The target is an RNA-binding protein from Rhodospirillum rubrum, possibly a single domain of it, and the binder is a nanobody.

Target sequence: MCMAKVVLTKADGGRVEIGDVLEVRAEGGAVRVTTLFDEEHAFPGLAIGRVDLRSGVISLIEEQNR

Starting nanobody: QVQLVESGGALVQPGGSLRLSCAASGFSISGSRVRWYRQAPGKEREWVAGMNLIIGRTSYEDSVKGRFTISRDDARNTVYLQMNSLKPEDTAVYYCNVRSYRNYWGQGTQVTVSS

Folding the sequences together gives this model.
């Protein structure tokens, strides 16, 4: 069973990747990610952009919210 | 205790510069989105500039673009707004808004641009 991963690209082109993802929630202008090891990551100002079911990759994108 | 404090507001002449600070305590700003707003007397509060500290992207309202710059100092847990070429129209109370797990507002700092 492949574990999902969450990815995002910084403004400078750098890539951030979180593996072993169990849950991704998009709430109130933020994305929250829970991992297999009960770690939680919050990404204010981001949204879910793409979910690739073949690879299990969930891509986050910046939400422009004025 | 969680606190967000703006500072640096002052009276300056047109064409002058100021640097506003937004210092956080009780939480880290490094995983946050920061926005600056301002409110002039008798007007609605308006968005001025923003920086997503996760992504590193900045954005600016058209009237301040090229004149205002957001920067960060993670060691001091502080975000700055450098304001150059100030105009009387920039006179307002400036507010810092920081979004992390929760949404935090500072008390505001007064900027006055007049002769």
């Amino acid at each position: 069973m492949c574990m999902a991963k969450v990815v995002l690209t910084k403004a400078d082109g750098g890539r951030v990747e979180i593996g072993d993802v169990l849950e991704v929630r998009a709430e109130g202008g933020a994305v929250r990610v829970t991992t297999l090891f009960d770690e939680e990551h919050a990404f204010p100002g981001l949204a879910i952009g793409r979910v690739d079911l073949r690879s299990g990759v969930i891509s986050l994108i910046e939400e422009q919210n004025r | 205790q969680v606190q967000l404090v703006e500072s640096g507001g002052a009276l300056v002449q047109p064409g002058g510069s100021l640097r506003l600070s937004c210092a956080a305590s009780g939480f880290s700003i490094s995983g946050s989105r920061v926005r600056w707003y301002r409110q002039a007397p008798g007007k609605e509060r308006e968005w001025v500039a923003g920086m997503n500290l996760i992504i590193g992207r900045t954005s600016y309202e058209d009237s301040v673009k090229g004149r205002f710059t957001i920067s960060r100092d993670d060691a001091r847990n502080t975000v700055y707004l450098q304001m150059n070429s100030l105009k009387p129209e920039d006179t307002a109370v400036y507010y810092c808004n920081v979004r992390s797990y929760r949404n935090y507002w500072g008390q505001g700092t007064q900027v006055t641009v007049s002769s």

The site spans target strands (L8 to K10, V16, A30, R32, A42 to P44, L46, E62) and loops (A11, G28, G29, G45, N65, R66). Numbering runs sequentially along each chain, not by an antibody scheme. All structures and binding effects are computed predictions, with no experimental measurements behind them. Each candidate carries one or more nanobody replacements and is compared with the parent sequence, the best design up to that point.

## Candidate 1: Y101V

Y101, in CDR3, rests against target R32 and A42. With valine there, predicted binding is essentially unchanged, and the parent sequence stays. V101 only grazes R32, suggesting that the tyrosine's contacts contribute little.

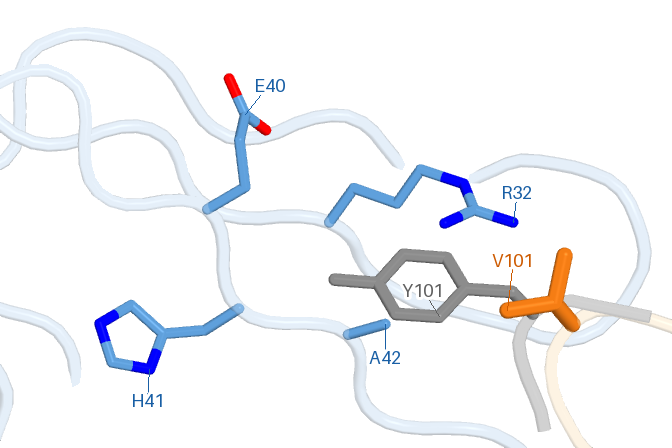
Y101V beside target R32 and A42, with the old side chain gray, the new one orange and target residues blue. Throughout, dashed lines are the polar contacts of just the one model drawn; the text counts only contacts that most of the models share.

## Candidate 2: I54A

I54, in CDR2, lies against target F43. Shortening it to alanine gives a predicted loss and is not kept. The complex cannot be modelled reliably, perhaps because a methyl group offers too little hydrophobic surface to the aromatic ring.

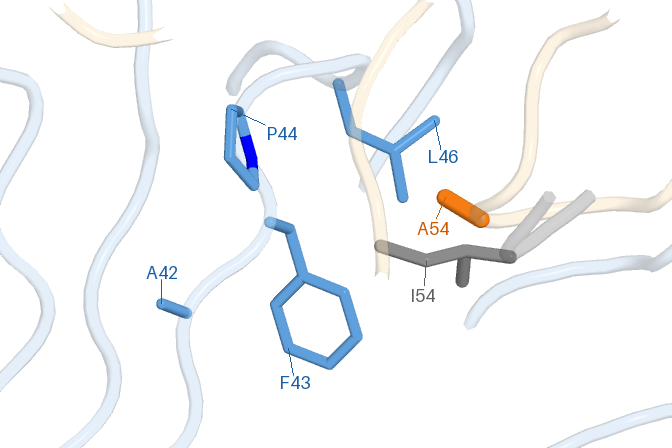
I54A with target F43, P44 and L46.

## Candidate 3: R33S and R99E

R33 in CDR1 contacts target G45 and N65, while R99 in CDR3 meets target P44 and hydrogen-bonds to the G28 backbone. The pair is dropped after a predicted loss. Placement is uncertain, and lost reach at 33 cannot be separated from charge reversal at 99.

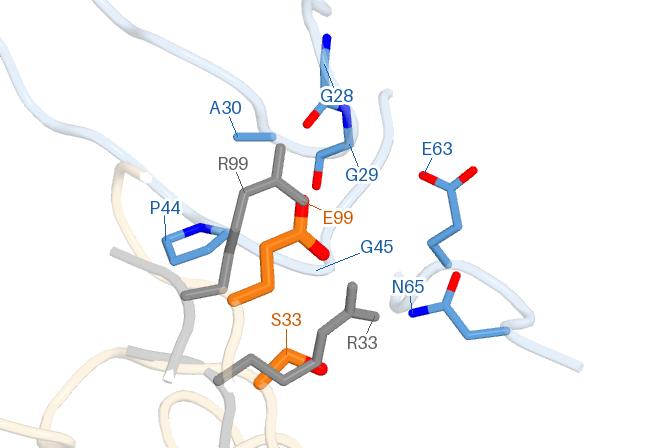
R33S and R99E with target G28, P44, G45 and N65.

## Candidate 4: R57H

CDR2 residue R57 forms a salt bridge with target E62. Histidine brings a predicted loss, so arginine remains. No dependable pose emerges; being shorter and mostly neutral, histidine probably cannot maintain the charge pair.

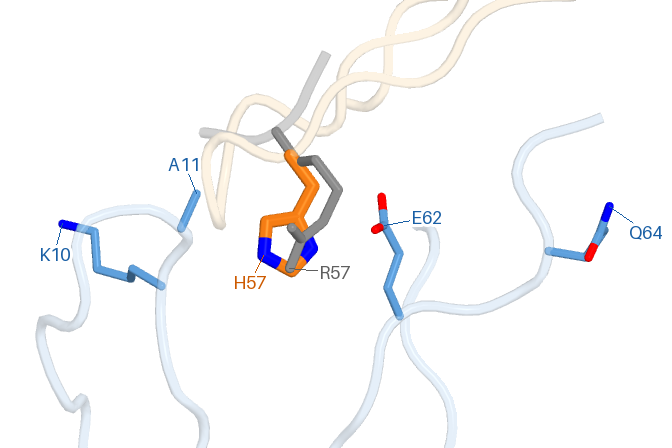
R57H with target A11 and E62.

## Candidate 5: R99P and Y101L

Both replacements fall in CDR3, where R99 engages target G28 and P44, and Y101 covers target R32 and A42. A predicted loss rules the pair out. The binding mode is unresolved, though proline cannot donate arginine's hydrogen bond and may reshape the loop.

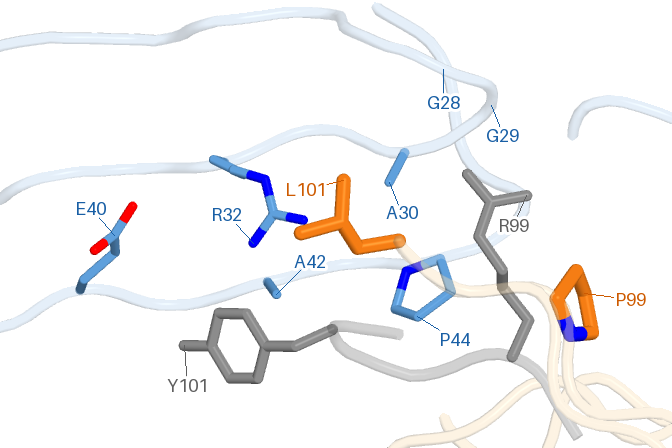
R99P and Y101L laid onto the parent's pose, with target G28, R32, A42 and P44.

## Candidate 6: R35L and Y101L

R35, in CDR1, lies along target R66, and Y101 meets target R32 and A42. The double leucine candidate shows a predicted loss and is set aside. It has no reliable placement, so contacts cannot say which replacement matters.

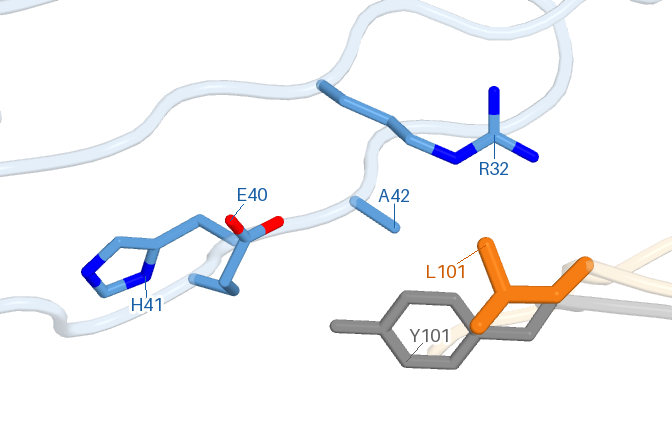
Y101L with target R32 and A42.

## Candidate 7: I55F and S100K

I55, in CDR2, sits among target K10, A11 and L46, with a backbone-to-backbone hydrogen bond to A11. S100, in CDR3, only brushes target P44. The result is a predicted loss, and neither replacement is retained. The pose is uncertain; phenylalanine may crowd the backbone pairing, or lysine may disturb CDR3.

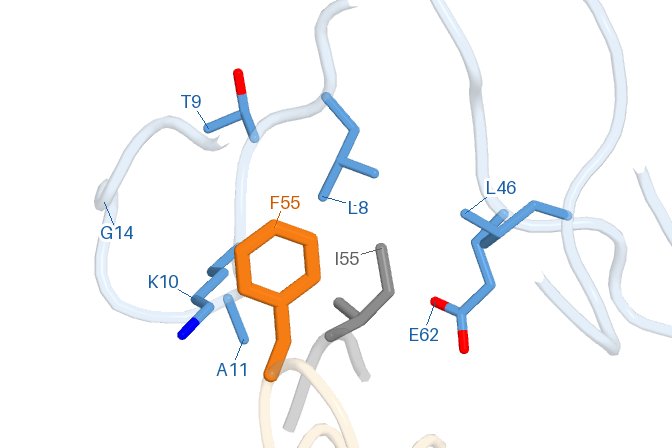
I55F laid onto the parent's pose, with target K10, A11 and L46.

## Candidate 8: N52R

N52, in CDR2, hydrogen-bonds to the backbone of target P44. Arginine produces a predicted loss and is discarded. The model settles on no clear arrangement, plausibly because this long, charged side chain does not fit where a small amide does.

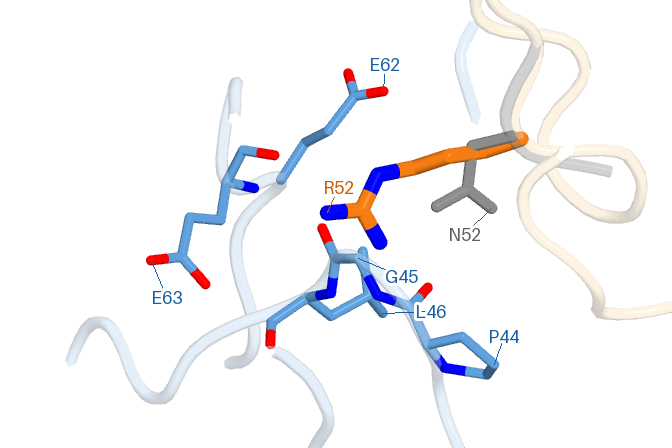
N52R laid onto the parent's pose, with target P44, G45 and L46.

## Candidate 9: R33K and N52R

R33 touches target G45 and N65, and N52 bonds to the target P44 backbone. Together the replacements yield a predicted loss, leaving the parent sequence in place. Placement is again unclear. N52R alone could account for this, so little is learned about lysine at 33.

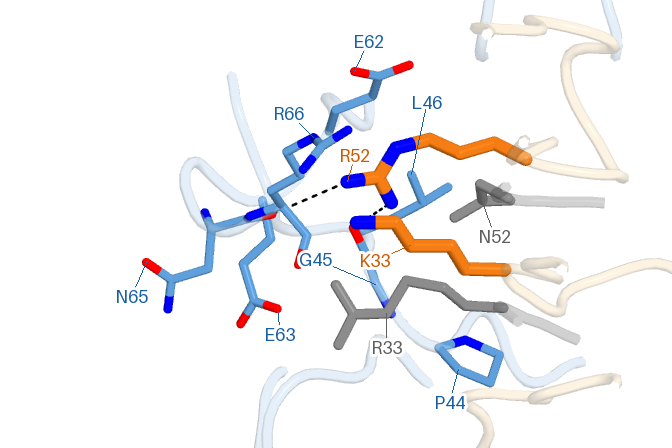
R33K and N52R with target P44, G45 and N65.

## Candidate 10: R57N and S59T

R57 pairs with target E62, whereas nearby S59 has no persistent target contact. This candidate is rejected on a predicted loss. Its pose is unreliable. As with histidine, removal of the salt bridge is the likely cause, although S59T is not tested separately.

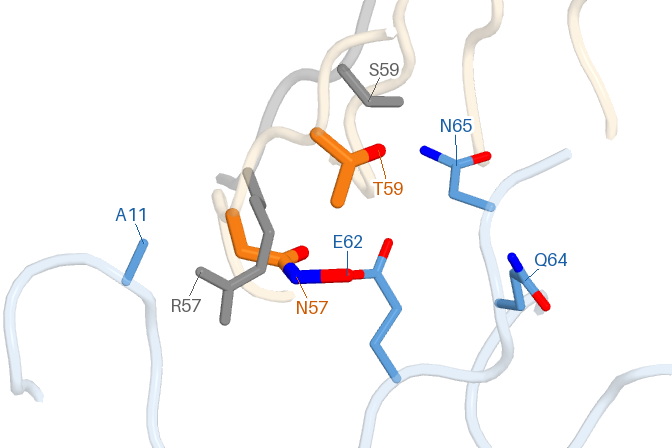
R57N and S59T with target A11 and E62.

## Candidate 11: Y101L

Leucine alone now replaces Y101, the residue against target R32 and A42. Predicted binding holds level, and the parent sequence is unchanged. L101 keeps the A42 contact. This tolerance points to R99P and R35L as the likely sources of the losses in candidates 5 and 6.

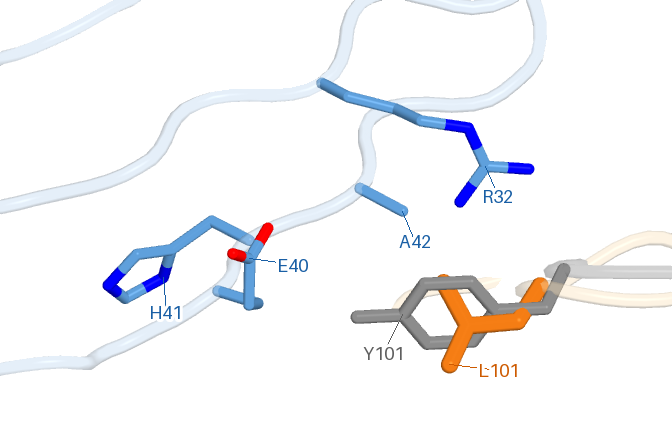
Y101L with target R32, E40, H41 and A42.

## Candidate 12: R33L and Y101P

R33 contacts target G45 and N65, and Y101 contacts target R32 and A42. A large predicted gain makes this candidate the parent sequence. L33 retains N65, P101 retains A42, and nanobody I54 now reaches target L8. Compact nonpolar side chains may let the nanobody seat more closely, and proline may stiffen CDR3, but neither replacement can be credited alone.

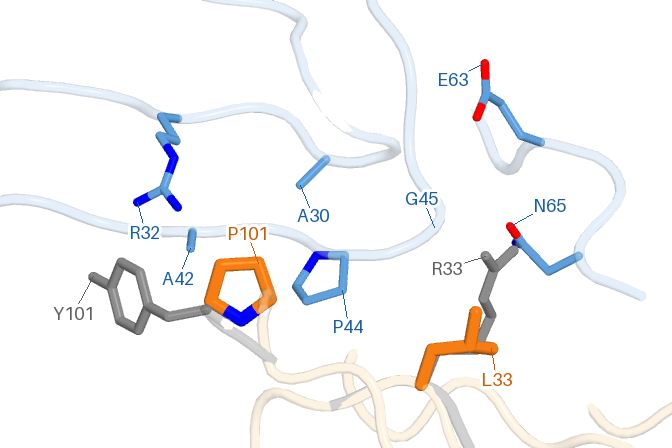
R33L and Y101P with target R32, A42, G45 and N65.

## Candidate 13: G31A

G31, in CDR1, makes only glancing contact with target A42 and P44. Alanine is predicted to be neutral and is not adopted. The contact stays marginal, so the added methyl group apparently finds little to engage.

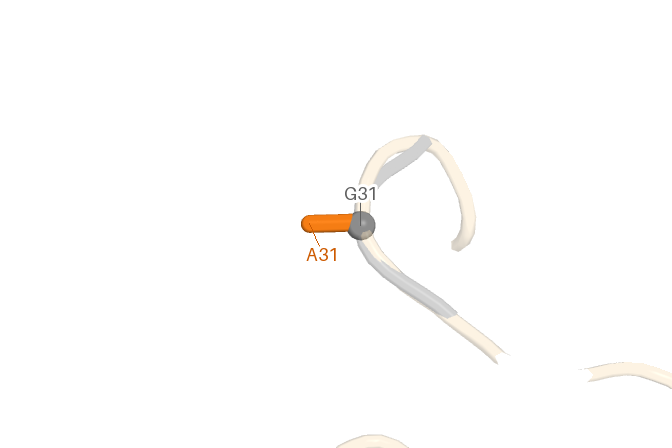
G31A, with no target residue close enough to be drawn.

## Candidate 14: I55V and R99F

In the current parent sequence, I55 touches target K10 and E62 and bonds to the A11 backbone, while R99 rests on target P44. The replacements give a predicted gain, and both are carried forward.

V55 keeps those interactions and adds target L46. F99 spans target G29 and P44, and nanobody P101 extends to target A30 and P44. A flat ring may suit the exposed glycine and proline surface, while valine may fit its niche more easily; their shares are unknown.

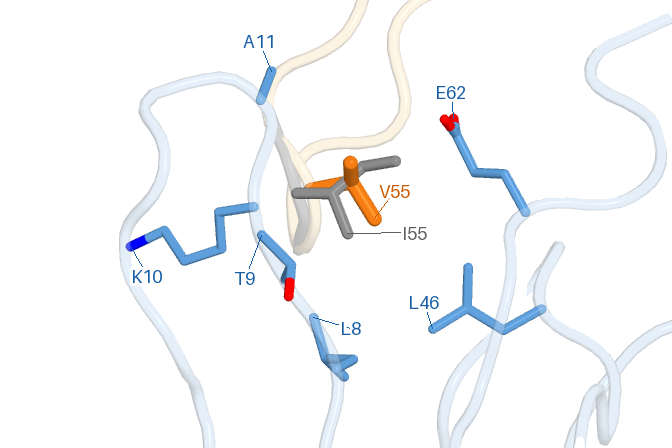
I55V with target K10, A11, L46 and E62.

## Candidate 15: R35Y and F99I

R35 now lies along target R66 and hydrogen-bonds to its backbone, and F99 covers target G29 and P44. The predicted loss is large, and both replacements are dropped. No trustworthy pose is found. Tyrosine may fail to reproduce the arginine's bond, and branched isoleucine may match the surface less well than a ring.

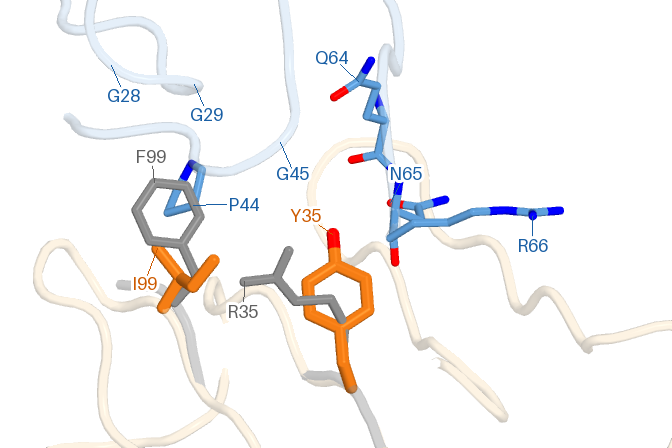
R35Y and F99I laid onto the parent's pose, with target G29, P44 and R66.

## Candidate 16: G56P and F99G

G56, in CDR2, skims target A11, while F99 lies over target G29 and P44. A large predicted loss follows, so the parent sequence stands. The arrangement is unresolved. Glycine removes the ring at 99, and proline could distort the backbone beside V55's hydrogen bond; either might suffice.

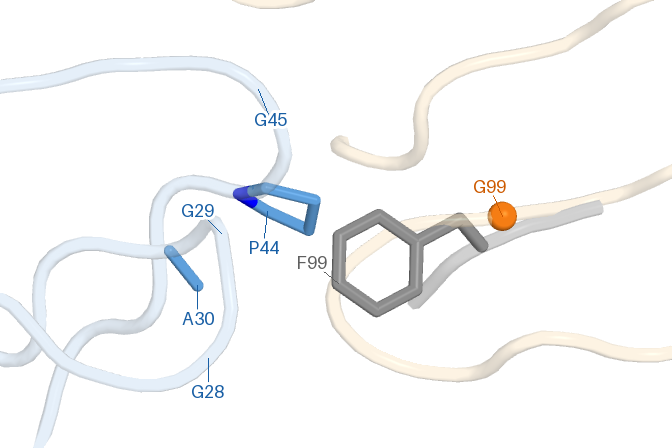
F99G laid onto the parent's pose, with target G29 and P44.

## Candidate 17: L33Y and P101Y

L33 touches target N65, and P101 fits against target A30, A42 and P44. Placing tyrosine at both gives a predicted loss, and the pair is not retained.

Y33 adds target P44 and a hydrogen bond to the N65 backbone, and nanobody I54 also reaches P44. Y101 regains target R32 and keeps A42, but gives up A30 and P44. The new contacts evidently do not compensate, perhaps for the added bulk or the missing proline.

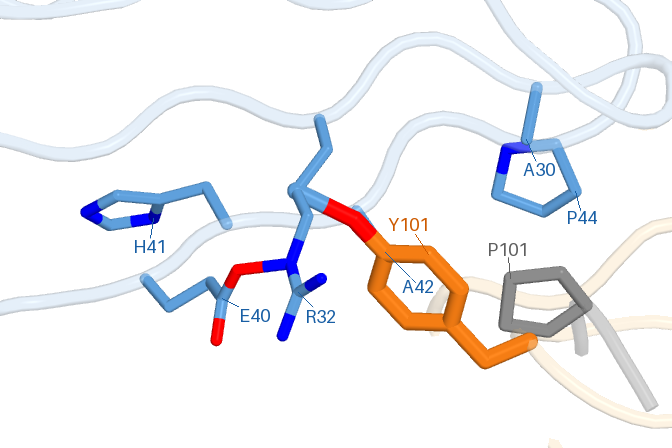
P101Y with target A30, R32, A42 and P44.

## Candidate 18: N52Q

N52 still hydrogen-bonds to the target P44 backbone. Lengthening it to glutamine yields a predicted gain and a new parent sequence. Q52 preserves the bond and adds target L46; nanobody L33 gains target P44, while R57 loses target A11. The extra methylene probably improves packing while keeping a neutral amide, which arginine lacks.

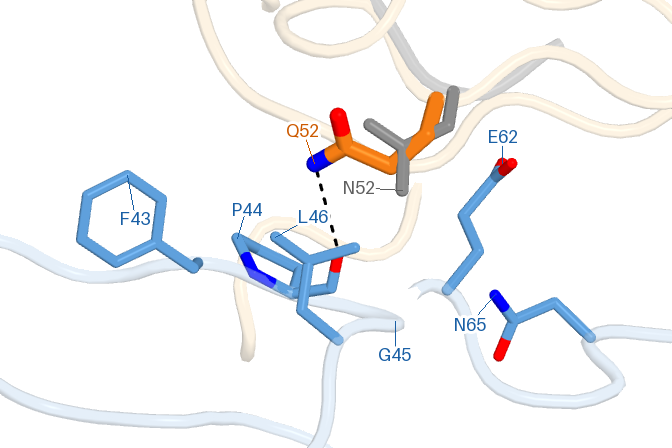
N52Q with target P44, G45 and L46.

## Candidate 19: T58A

T58, in CDR2, makes no lasting contact with the target. Alanine brings a predicted gain and is kept. A58 has no steady contact either, but nanobody R57 recovers target A11, and R35 loses a hydrogen bond to the target N65 backbone. These shifts do not clearly explain the gain, which may be indirect.

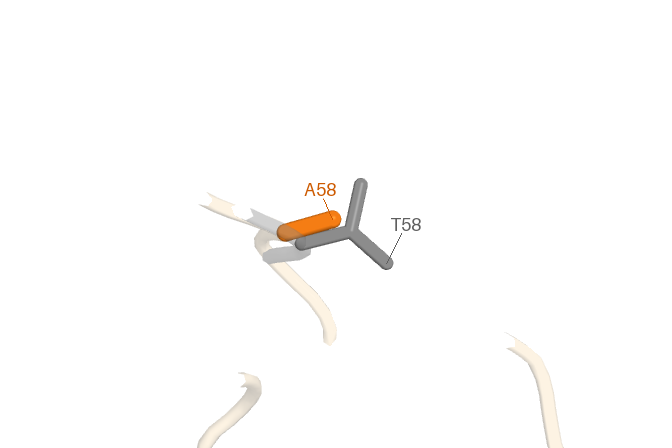
T58A, with no target residue close enough to be drawn.

## Final design and target preferences

Candidate 19 is the best design overall, carrying R33L, N52Q, I55V, T58A, R99F and Y101P. It shows a large predicted gain over the start, and its interface is modelled with confidence.

Final nanobody: QVQLVESGGALVQPGGSLRLSCAASGFSISGSLVRWYRQAPGKEREWVAGMQLIVGRASYEDSVKGRFTISRDDARNTVYLQMNSLKPEDTAVYYCNVFSPRNYWGQGTQVTVSS

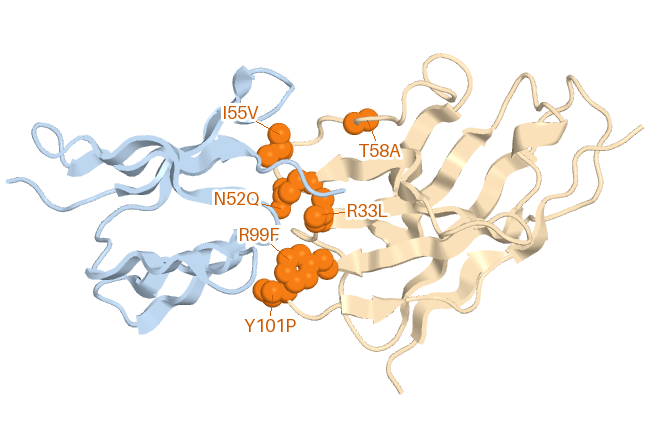
The final complex, with the target pale blue, the nanobody pale orange and side chains that differ from the start as orange spheres.

The predictions favor nonpolar packing around target P44, supported by polar anchors in CDR2. Those anchors are glutamine at 52, bonded to the P44 backbone; the backbone of 55, paired with target A11; and arginine at 57, forming a salt bridge with target E62. Position 54 suits a substantial hydrophobic side chain against target L8 and F43, and 55 a modest branched one near target K10 and L46.

In CDR3, the preferred combination is phenylalanine at 99 over target G29 and P44 with proline at 101 against target A30, A42 and P44. Leucine at 33 covers target P44 and N65, although the evidence for these three residues comes from paired replacements. Framework Y37 and W47 meet target R66, and alanine is favored at 58, outside direct contact.

The predictions argue against alanine at 54, arginine at 52 and removal of the positive charge at 57. Less certainly, since each was tried with another replacement, they disfavor leucine or tyrosine at 35, phenylalanine at 55, proline at 56, tyrosine at both 33 and 101, and glycine, proline, isoleucine or glutamate at 99.